# Mutating a minibinder against an anti-sigma factor antagonist

The surface covered by the binder was largely helical, a stretch of small and nonpolar side chains bordered by arginines. It belonged to an anti-sigma factor antagonist from Micromonospora globispora, and the sequence used may be one domain of that protein.

Target: MGQSSDRFHVEMSVGDLVVDVRAVGEVDIATVGSFRAALWAAPARPVLRVDLSGVRVLSAAGVRALVAAHLRVRARGGELELVDPDPVVARVLRATGLQRVMPVRQSALAGELVPA

Starting minibinder, 70 residues: SLREWLEWLLETFERALEARGEDNAAEIESTRRPLDFFIRHYEEDDEDAPNTEPDAGFDRFLELHLRYVL

Here is the predicted structure of the unmutated complex.
């Protein structure tokens, strides 16, 4: 199977209060199904955190998937937050106004990325 | 709210079209209906599993919006 050459994959970590979903690669019409499936598979927790730091492309389909996930999470009593979009993705979020719908957060305030 | 976001999207799209200097009223109207349908669809299906069915009209609007705004 061609999974090793996929343009997109998702990693999920389920905690008691936060589900972390890390998206890596390109979110477009060909991959958005996988992205949506991962968001839907996330169990209900107070926070669904979607880490965008590995996302190179976020298409219109990806934006809609995030809106739909936001509504689902809110209907279940939680909050979806987006973290660490790179500048290209951040521009898409701003152009679509998605920060008006769900929190968009950066883990670094004033400095560059600090490795662990 | 979702409604406020969609109104913001429409206003932003209208400004981008106006910056091009044009008779785009029909194009604007053609995008309004998919957005209204999208809002209504989510509100009517306010159960534990909100409606997440794909909406080609909404995706098409977002693609067009991004081309004009980006």
């Amino acid at each position: 199977m061609g999974q090793s050459s996929d343009r997109f994959h998702v990693e999920m970590s389920v905690g008691d209060l936060v589900v972390d979903v890390r998206a890596v690669g390109e979110v477009d019409i060909a991959t958005v199904g996988s992205f949506r499936a991962a968001l839907w598979a996330a169990p209900a927790r107070p926070v669904l955190r979607v880490d965008l730091s590995g996302v190179r492309v976020l298409s219109a389909a990806g934006v809609r998937a995030l809106v739909a996930a936001h509504l689902r999470v809110r209907a279940r009593g939680g909050e979806l937050e987006l973290v660490d979009p790179d500048p290209v993705v951040a521009r898409v979020l701003r152009a679509t106004g998605l920060q008006r719908v769900m929190p968009v957060r950066q883990s670094a305030l004033a400095g560059e990325l600090v490795p662990a | 709210s979702l409604r406020e976001w969609l109104e913001w999207l429409l206003e932003t799209f209208e400004r981008a079209l106006e910056a091009r200097g044009e008779d785009n009223a029909a194009e604007i109207e053609s995008t309004r209906r998919p957005l209204d349908f999208f809002i209504r669809h989510y509100e009517e299906d306010d159960e534990d599993a909100p409606n997440t069915e794909p909406d080609a009209g909404f995706d098409r609007f977002l693609e067009l919006h991004l081309r004009y705004v980006l």

The binder began with three helices. Helix 1 laid W5, W8 and L9 over the region around target T96, helix 2 faced target V67, A68 and L71, and helix 3 ran from target R64 toward A95. All structures and effects on binding were computed, not measured. Each mutant was made from the best design so far, the incumbent, and compared with it.

## 1. E to Y at position 53

Binder E53, in helix 3, only grazed target R64. Under this mutation, predicted affinity held about steady. Y53 found no lasting contact, suggesting that neither a charge nor a ring had much to do here. The starting design remained the incumbent.

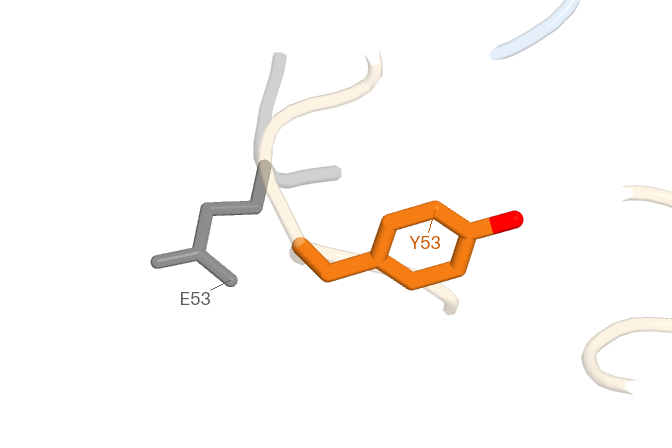
E to Y at position 53, with no target residue near enough to draw; close-ups show the old side chain in gray, the new one in orange and target residues in blue. Each close-up shows one of several predicted models, with close polar atoms joined by dashes; the text goes by what most predictions agree on, which may be fewer bonds.

## 2. N to P at position 24

Binder N24 sat in a loop, with no stable target contact. Relative to the incumbent, the mutant was predicted to bind about the same. P24 also stayed clear of the target, and the loop apparently tolerated its stiffer backbone. The mutation was not kept.

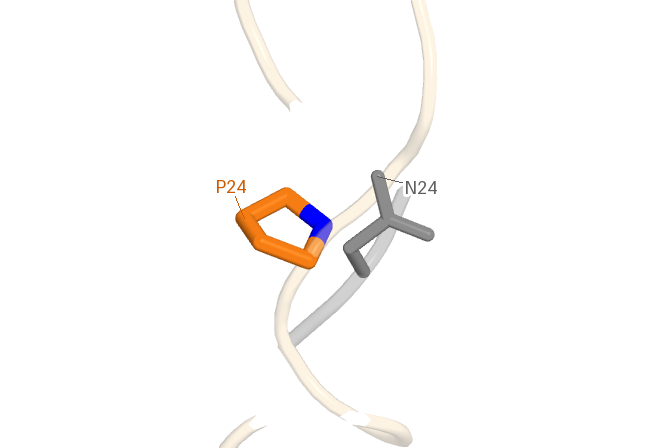
N to P at position 24, with no target residue in range.

## 3. P to A at position 54

Binder P54, near the start of helix 3, brushed target R64. Taken alone, the mutant was predicted to bind far more tightly, and it became the incumbent.

A54 had no steady contact. Elsewhere, binder L62 gained target T96, while binder Y42 lost target L71. These shifts did not clearly explain so large a gain. Proline restricts the backbone and lacks an amide hydrogen, so alanine may have let helix 3 settle more favorably.

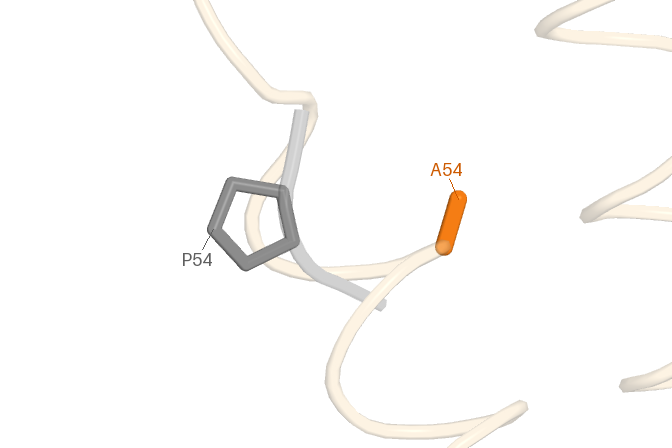
P to A at position 54, with the old binder laid onto the new pose and no target residue near enough to draw.

## 4. D to N at position 55

Binder D55, in helix 3, lay against target R64 and formed a salt bridge with it. With asparagine there, computed affinity went down.

N55 still touched R64, but the salt bridge was gone. Since the amide is nearly the same size as the acid, the missing charge was the likely cause. A new hydrogen bond from binder Y42 to the backbone of target A68 evidently did not compensate. D55 stayed.

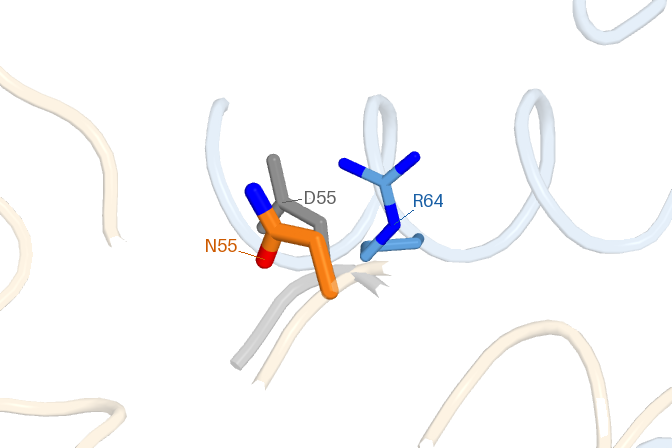
D to N at position 55, beside target R64.

## 5. A to E at position 26

Binder A26, in helix 2, had no lasting contact with the target. Against the incumbent, the mutant was expected to bind about equally well. E26 found no partner either, probably because it lay too far from the target's arginines. Alanine was retained.

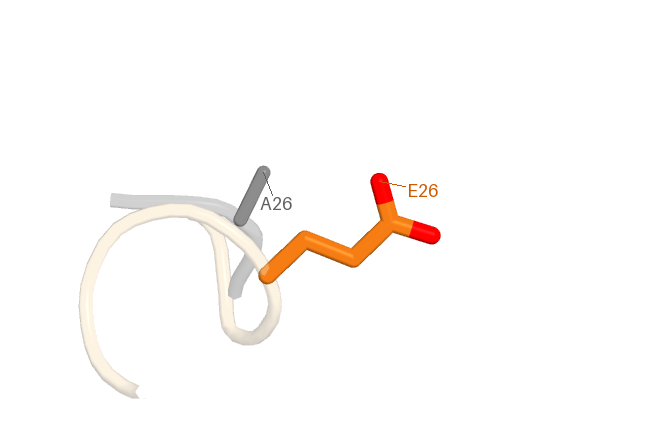
A to E at position 26, with no target residue close by.

## 6. E to L at position 43

Binder E43, in helix 2, rested against target L71. On its own, this mutation was predicted to loosen binding, and it was dropped.

L43 made no steady contact, and binder L62 lost target T96. Pairing leucine with leucine might have seemed natural, but glutamate may have suited this spot by offering its carbon stem to L71 while keeping its charge in water.

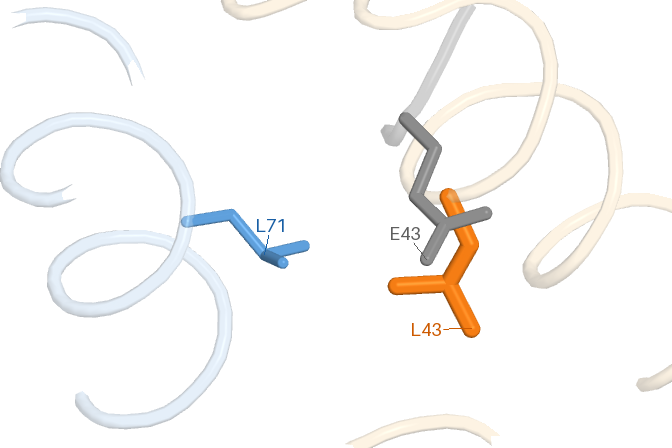
E to L at position 43, shown with target L71.

## 7. L to F at position 70

Binder L70, the last residue, touched target R91 and A95. Under the mutation, modelled affinity was about unchanged. F70 kept R91, hydrogen-bonded to it through the backbone, and exchanged A95 for target V92. The trade appeared to be even, so L70 stayed.

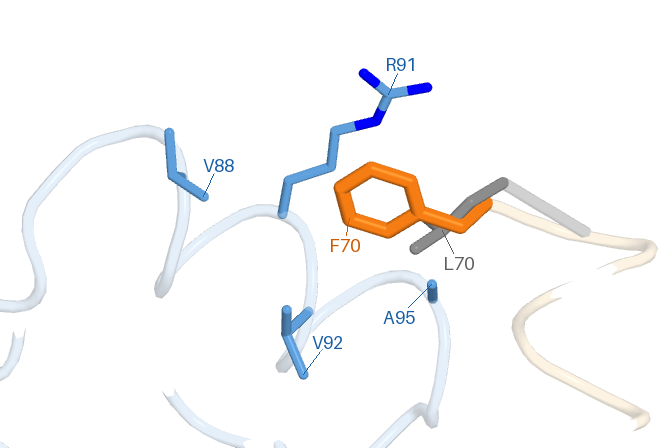
L to F at position 70, among target V88, R91, V92 and A95.

## 8. D to V at position 55

Binder D55 still held its salt bridge to target R64. Relative to the incumbent, the valine mutant was predicted to bind far worse and was discarded.

V55 touched R64 without pairing with its charge, and binder L62 lost target T96. A new salt bridge between binder E47 and target R72 did not rescue the design. Both neutral replacements thus pointed to a need for negative charge. Valine may have cost more than asparagine because it is nonpolar and branches close to the helix backbone.

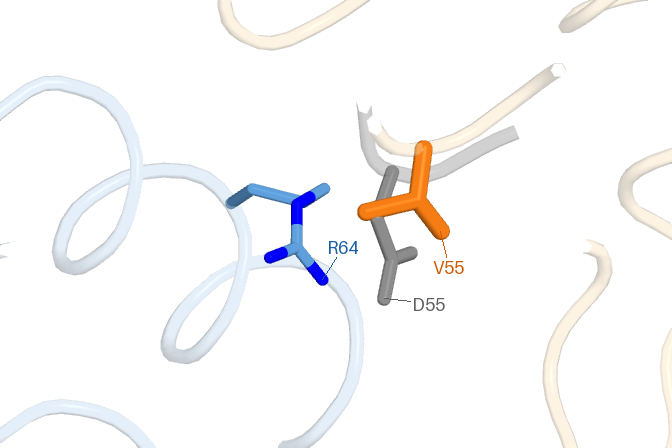
D to V at position 55, beside target R64.

## 9. L to N at position 62

Binder L62, in helix 3, nestled among target A60, V63 and T96. By itself, this mutation gave far weaker predicted binding and was not kept.

N62 reached only A60, and binder H65 lost its hydrogen bond to the backbone of target A95. A shorter, polar side chain probably could neither fill this mostly nonpolar patch nor repay the cost of leaving water.

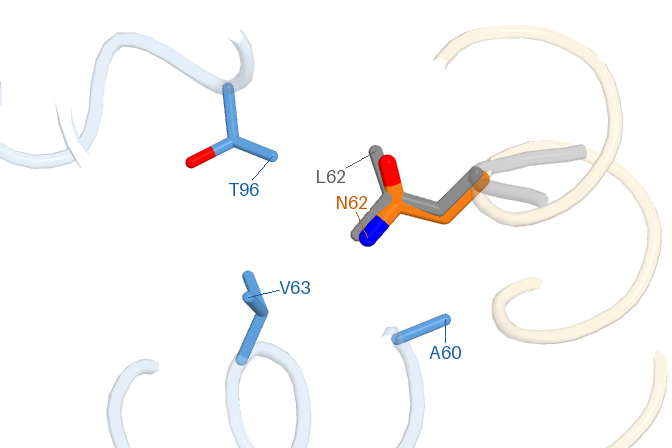
L to N at position 62, with target A60, V63 and T96.

## 10. F to Y at position 38

Binder F38, in helix 2, leaned on target R64 and V67. With tyrosine in its place, predicted affinity fell.

Y38 only skimmed target R64, V67 and A68, while binder D59 lost target A61 and binder L62 lost target T96. The added hydroxyl may have lacked room or a partner, disturbing the neighboring helix as well. F38 was retained.

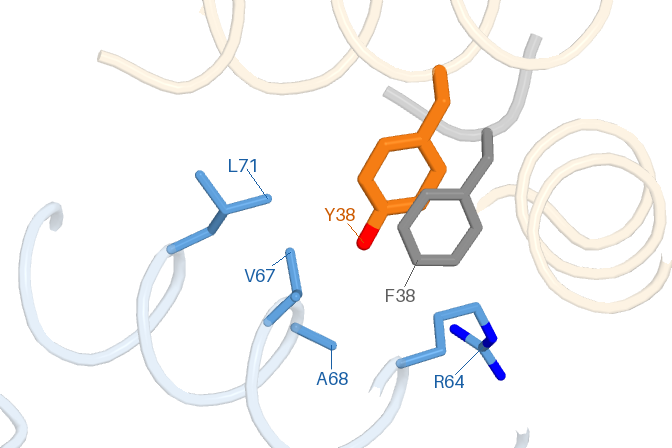
F to Y at position 38, with target R64, V67, A68 and L71.

## 11. T to G at position 31

Binder T31, in helix 2, made no stable target contact. Compared with the incumbent, the mutant was predicted to bind better, and it took over with A54 carried along.

G31 made no contact either, and binder W5 lost its contact with target G97. The contacts did not explain the gain. Glycine usually destabilizes helices, though here it may have allowed a useful adjustment within the binder.

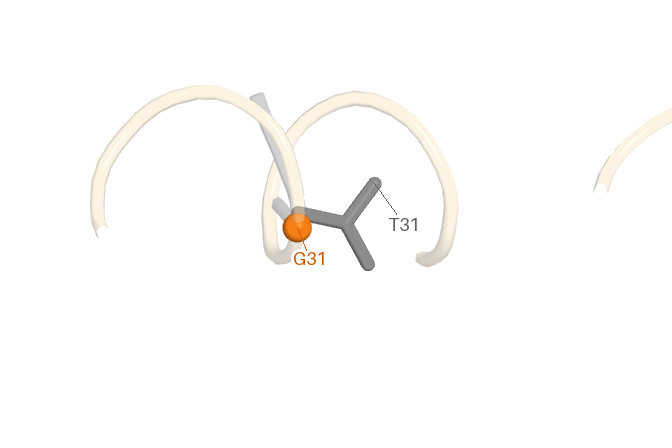
T to G at position 31, with no target residue in range.

## 12. N to D at position 51

Binder N51 lay in the loop before helix 3, without a steady target contact. Taken alone, the mutant was expected to bind about as tightly as the incumbent. D51 also found no partner, suggesting that extra negative charge did little unless it met an arginine. N51 stayed.

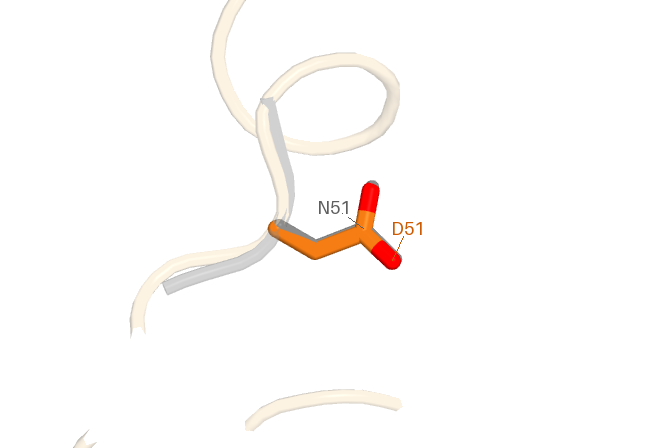
N to D at position 51, with no target residue near enough to draw.

## 13. L to K at position 62

Binder L62 again started in contact with target A60, V63 and T96. Under lysine, computed affinity dropped sharply, and the mutant was discarded.

The complex could not be modelled reliably, so no new contacts could be read. Together with the asparagine mutant, this suggested that the patch disfavored polar groups, whether neutral or positively charged.

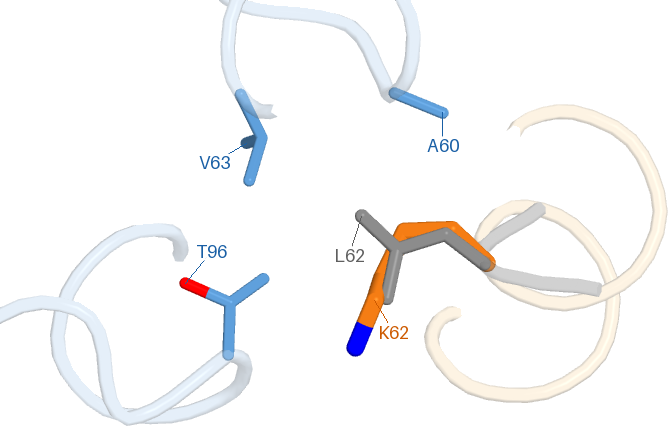
L to K at position 62, with target A60, V63 and T96.

## 14. Y to I at position 42

Binder Y42, in helix 2, touched target A68. Relative to the incumbent, the mutant was predicted to bind better and replaced it, retaining A54 and G31.

I42 reached both A68 and target L71. A compact aliphatic side chain probably fitted this nonpolar pair better than a long ring with a polar tip. The gain came despite lost packing between binder F38 and target V67, binder F58 and target V63, and binder D59 and target R64.

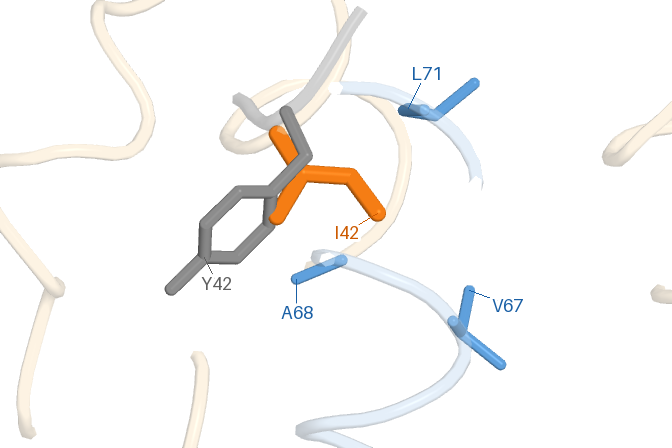
Y to I at position 42, with target V67, A68 and L71.

## 15. L to A at position 66

Binder L66, in helix 3, sat against target T96. On its own, the mutation was predicted to weaken binding greatly, so L66 stayed.

A66 made no lasting contact. Binder L62 also lost T96, and binder H65 lost its hydrogen bond to target A95. Leucine's bulk probably helped seat this whole stretch of helix.

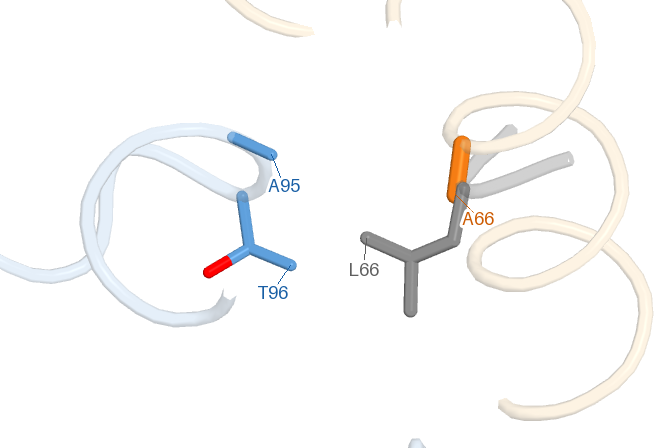
L to A at position 66, with target A95 and T96.

## 16. R to K at position 20

Binder R20, in helix 1, had no steady target contact. With lysine there, predicted affinity was about the same. K20 preserved the charge and likewise stayed off the target. A salt bridge appeared between binder D48 and target R72 without evident benefit, and the incumbent stood.

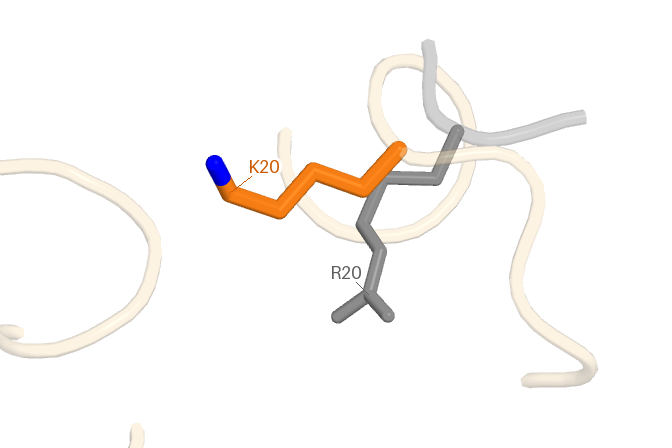
R to K at position 20, with no target residue close by.

## 17. D to E at position 59

Binder D59, in helix 3, touched target A60 and A61 and formed a salt bridge with target R64. Against the incumbent, the mutant was predicted to bind far worse and was not kept.

E59 preserved all of these contacts, so they did not explain the loss. Farther away, binder L2 lost target V67 and V101, binder W8 lost target A95, and binder W5 gained target G97 and L98. Accommodating the longer side chain may have shifted the whole binder.

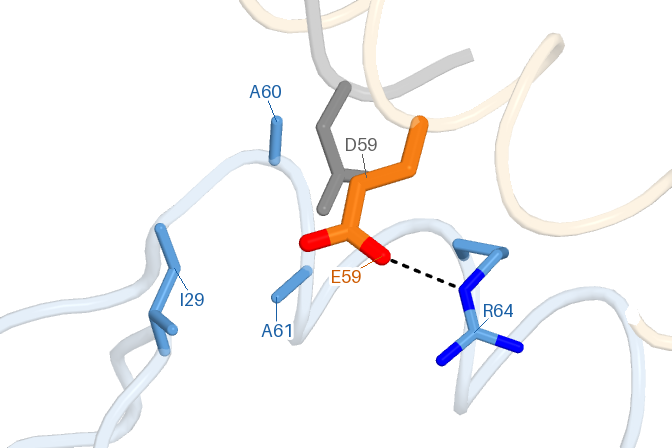
D to E at position 59, with target I29, A60, A61 and R64.

## The resulting design

The best design carried T to G at position 31, Y to I at position 42 and P to A at position 54. It was predicted to bind far better than the starting design, with a confidently modelled interface.

Final sequence: SLREWLEWLLETFERALEARGEDNAAEIESGRRPLDFFIRHIEEDDEDAPNTEADAGFDRFLELHLRYVL

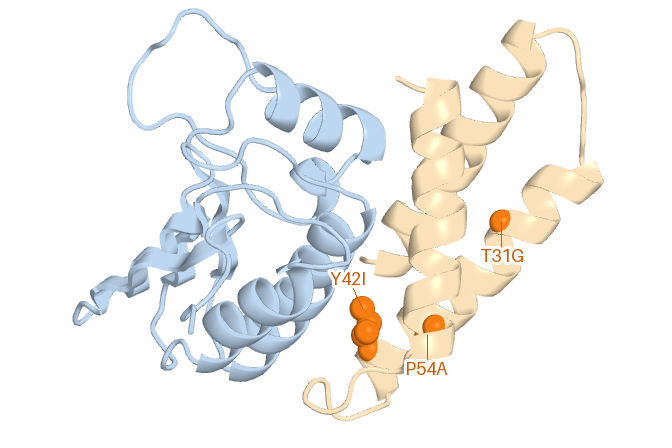
The final complex, with the target in pale blue, the binder in pale orange and the side chains that differ from the start as orange spheres.

## What the predictions favored

The predictions favored bulky nonpolar side chains at binder positions 62 and 66, covering target A60, V63 and T96. Beside them, target R64 called for acids, with aspartate preferred at both 55 and 59. Helix 2 did best with phenylalanine at 38, glutamate at 43 and isoleucine at 42, the last against target A68 and L71. Alanine at 54 and glycine at 31 were favored without steadily touching the target.

Other contacts in the final model went untested. Binder L2, W5, W8 and L9 covered the surface around target V67, T96 and V101, and binder W5 and H65 hydrogen-bonded to the backbone of target T96 and A95, respectively. Binder F58 met target R64, binder V69 met target A95, and the loop holding binder E47, D48 and P50 reached target R36 and W40.

The changes to avoid, by these predictions, were a polar residue at 62, a small one at 66, loss of charge at 55, a longer acid at 59, a hydroxyl on the ring at 38 and leucine at 43.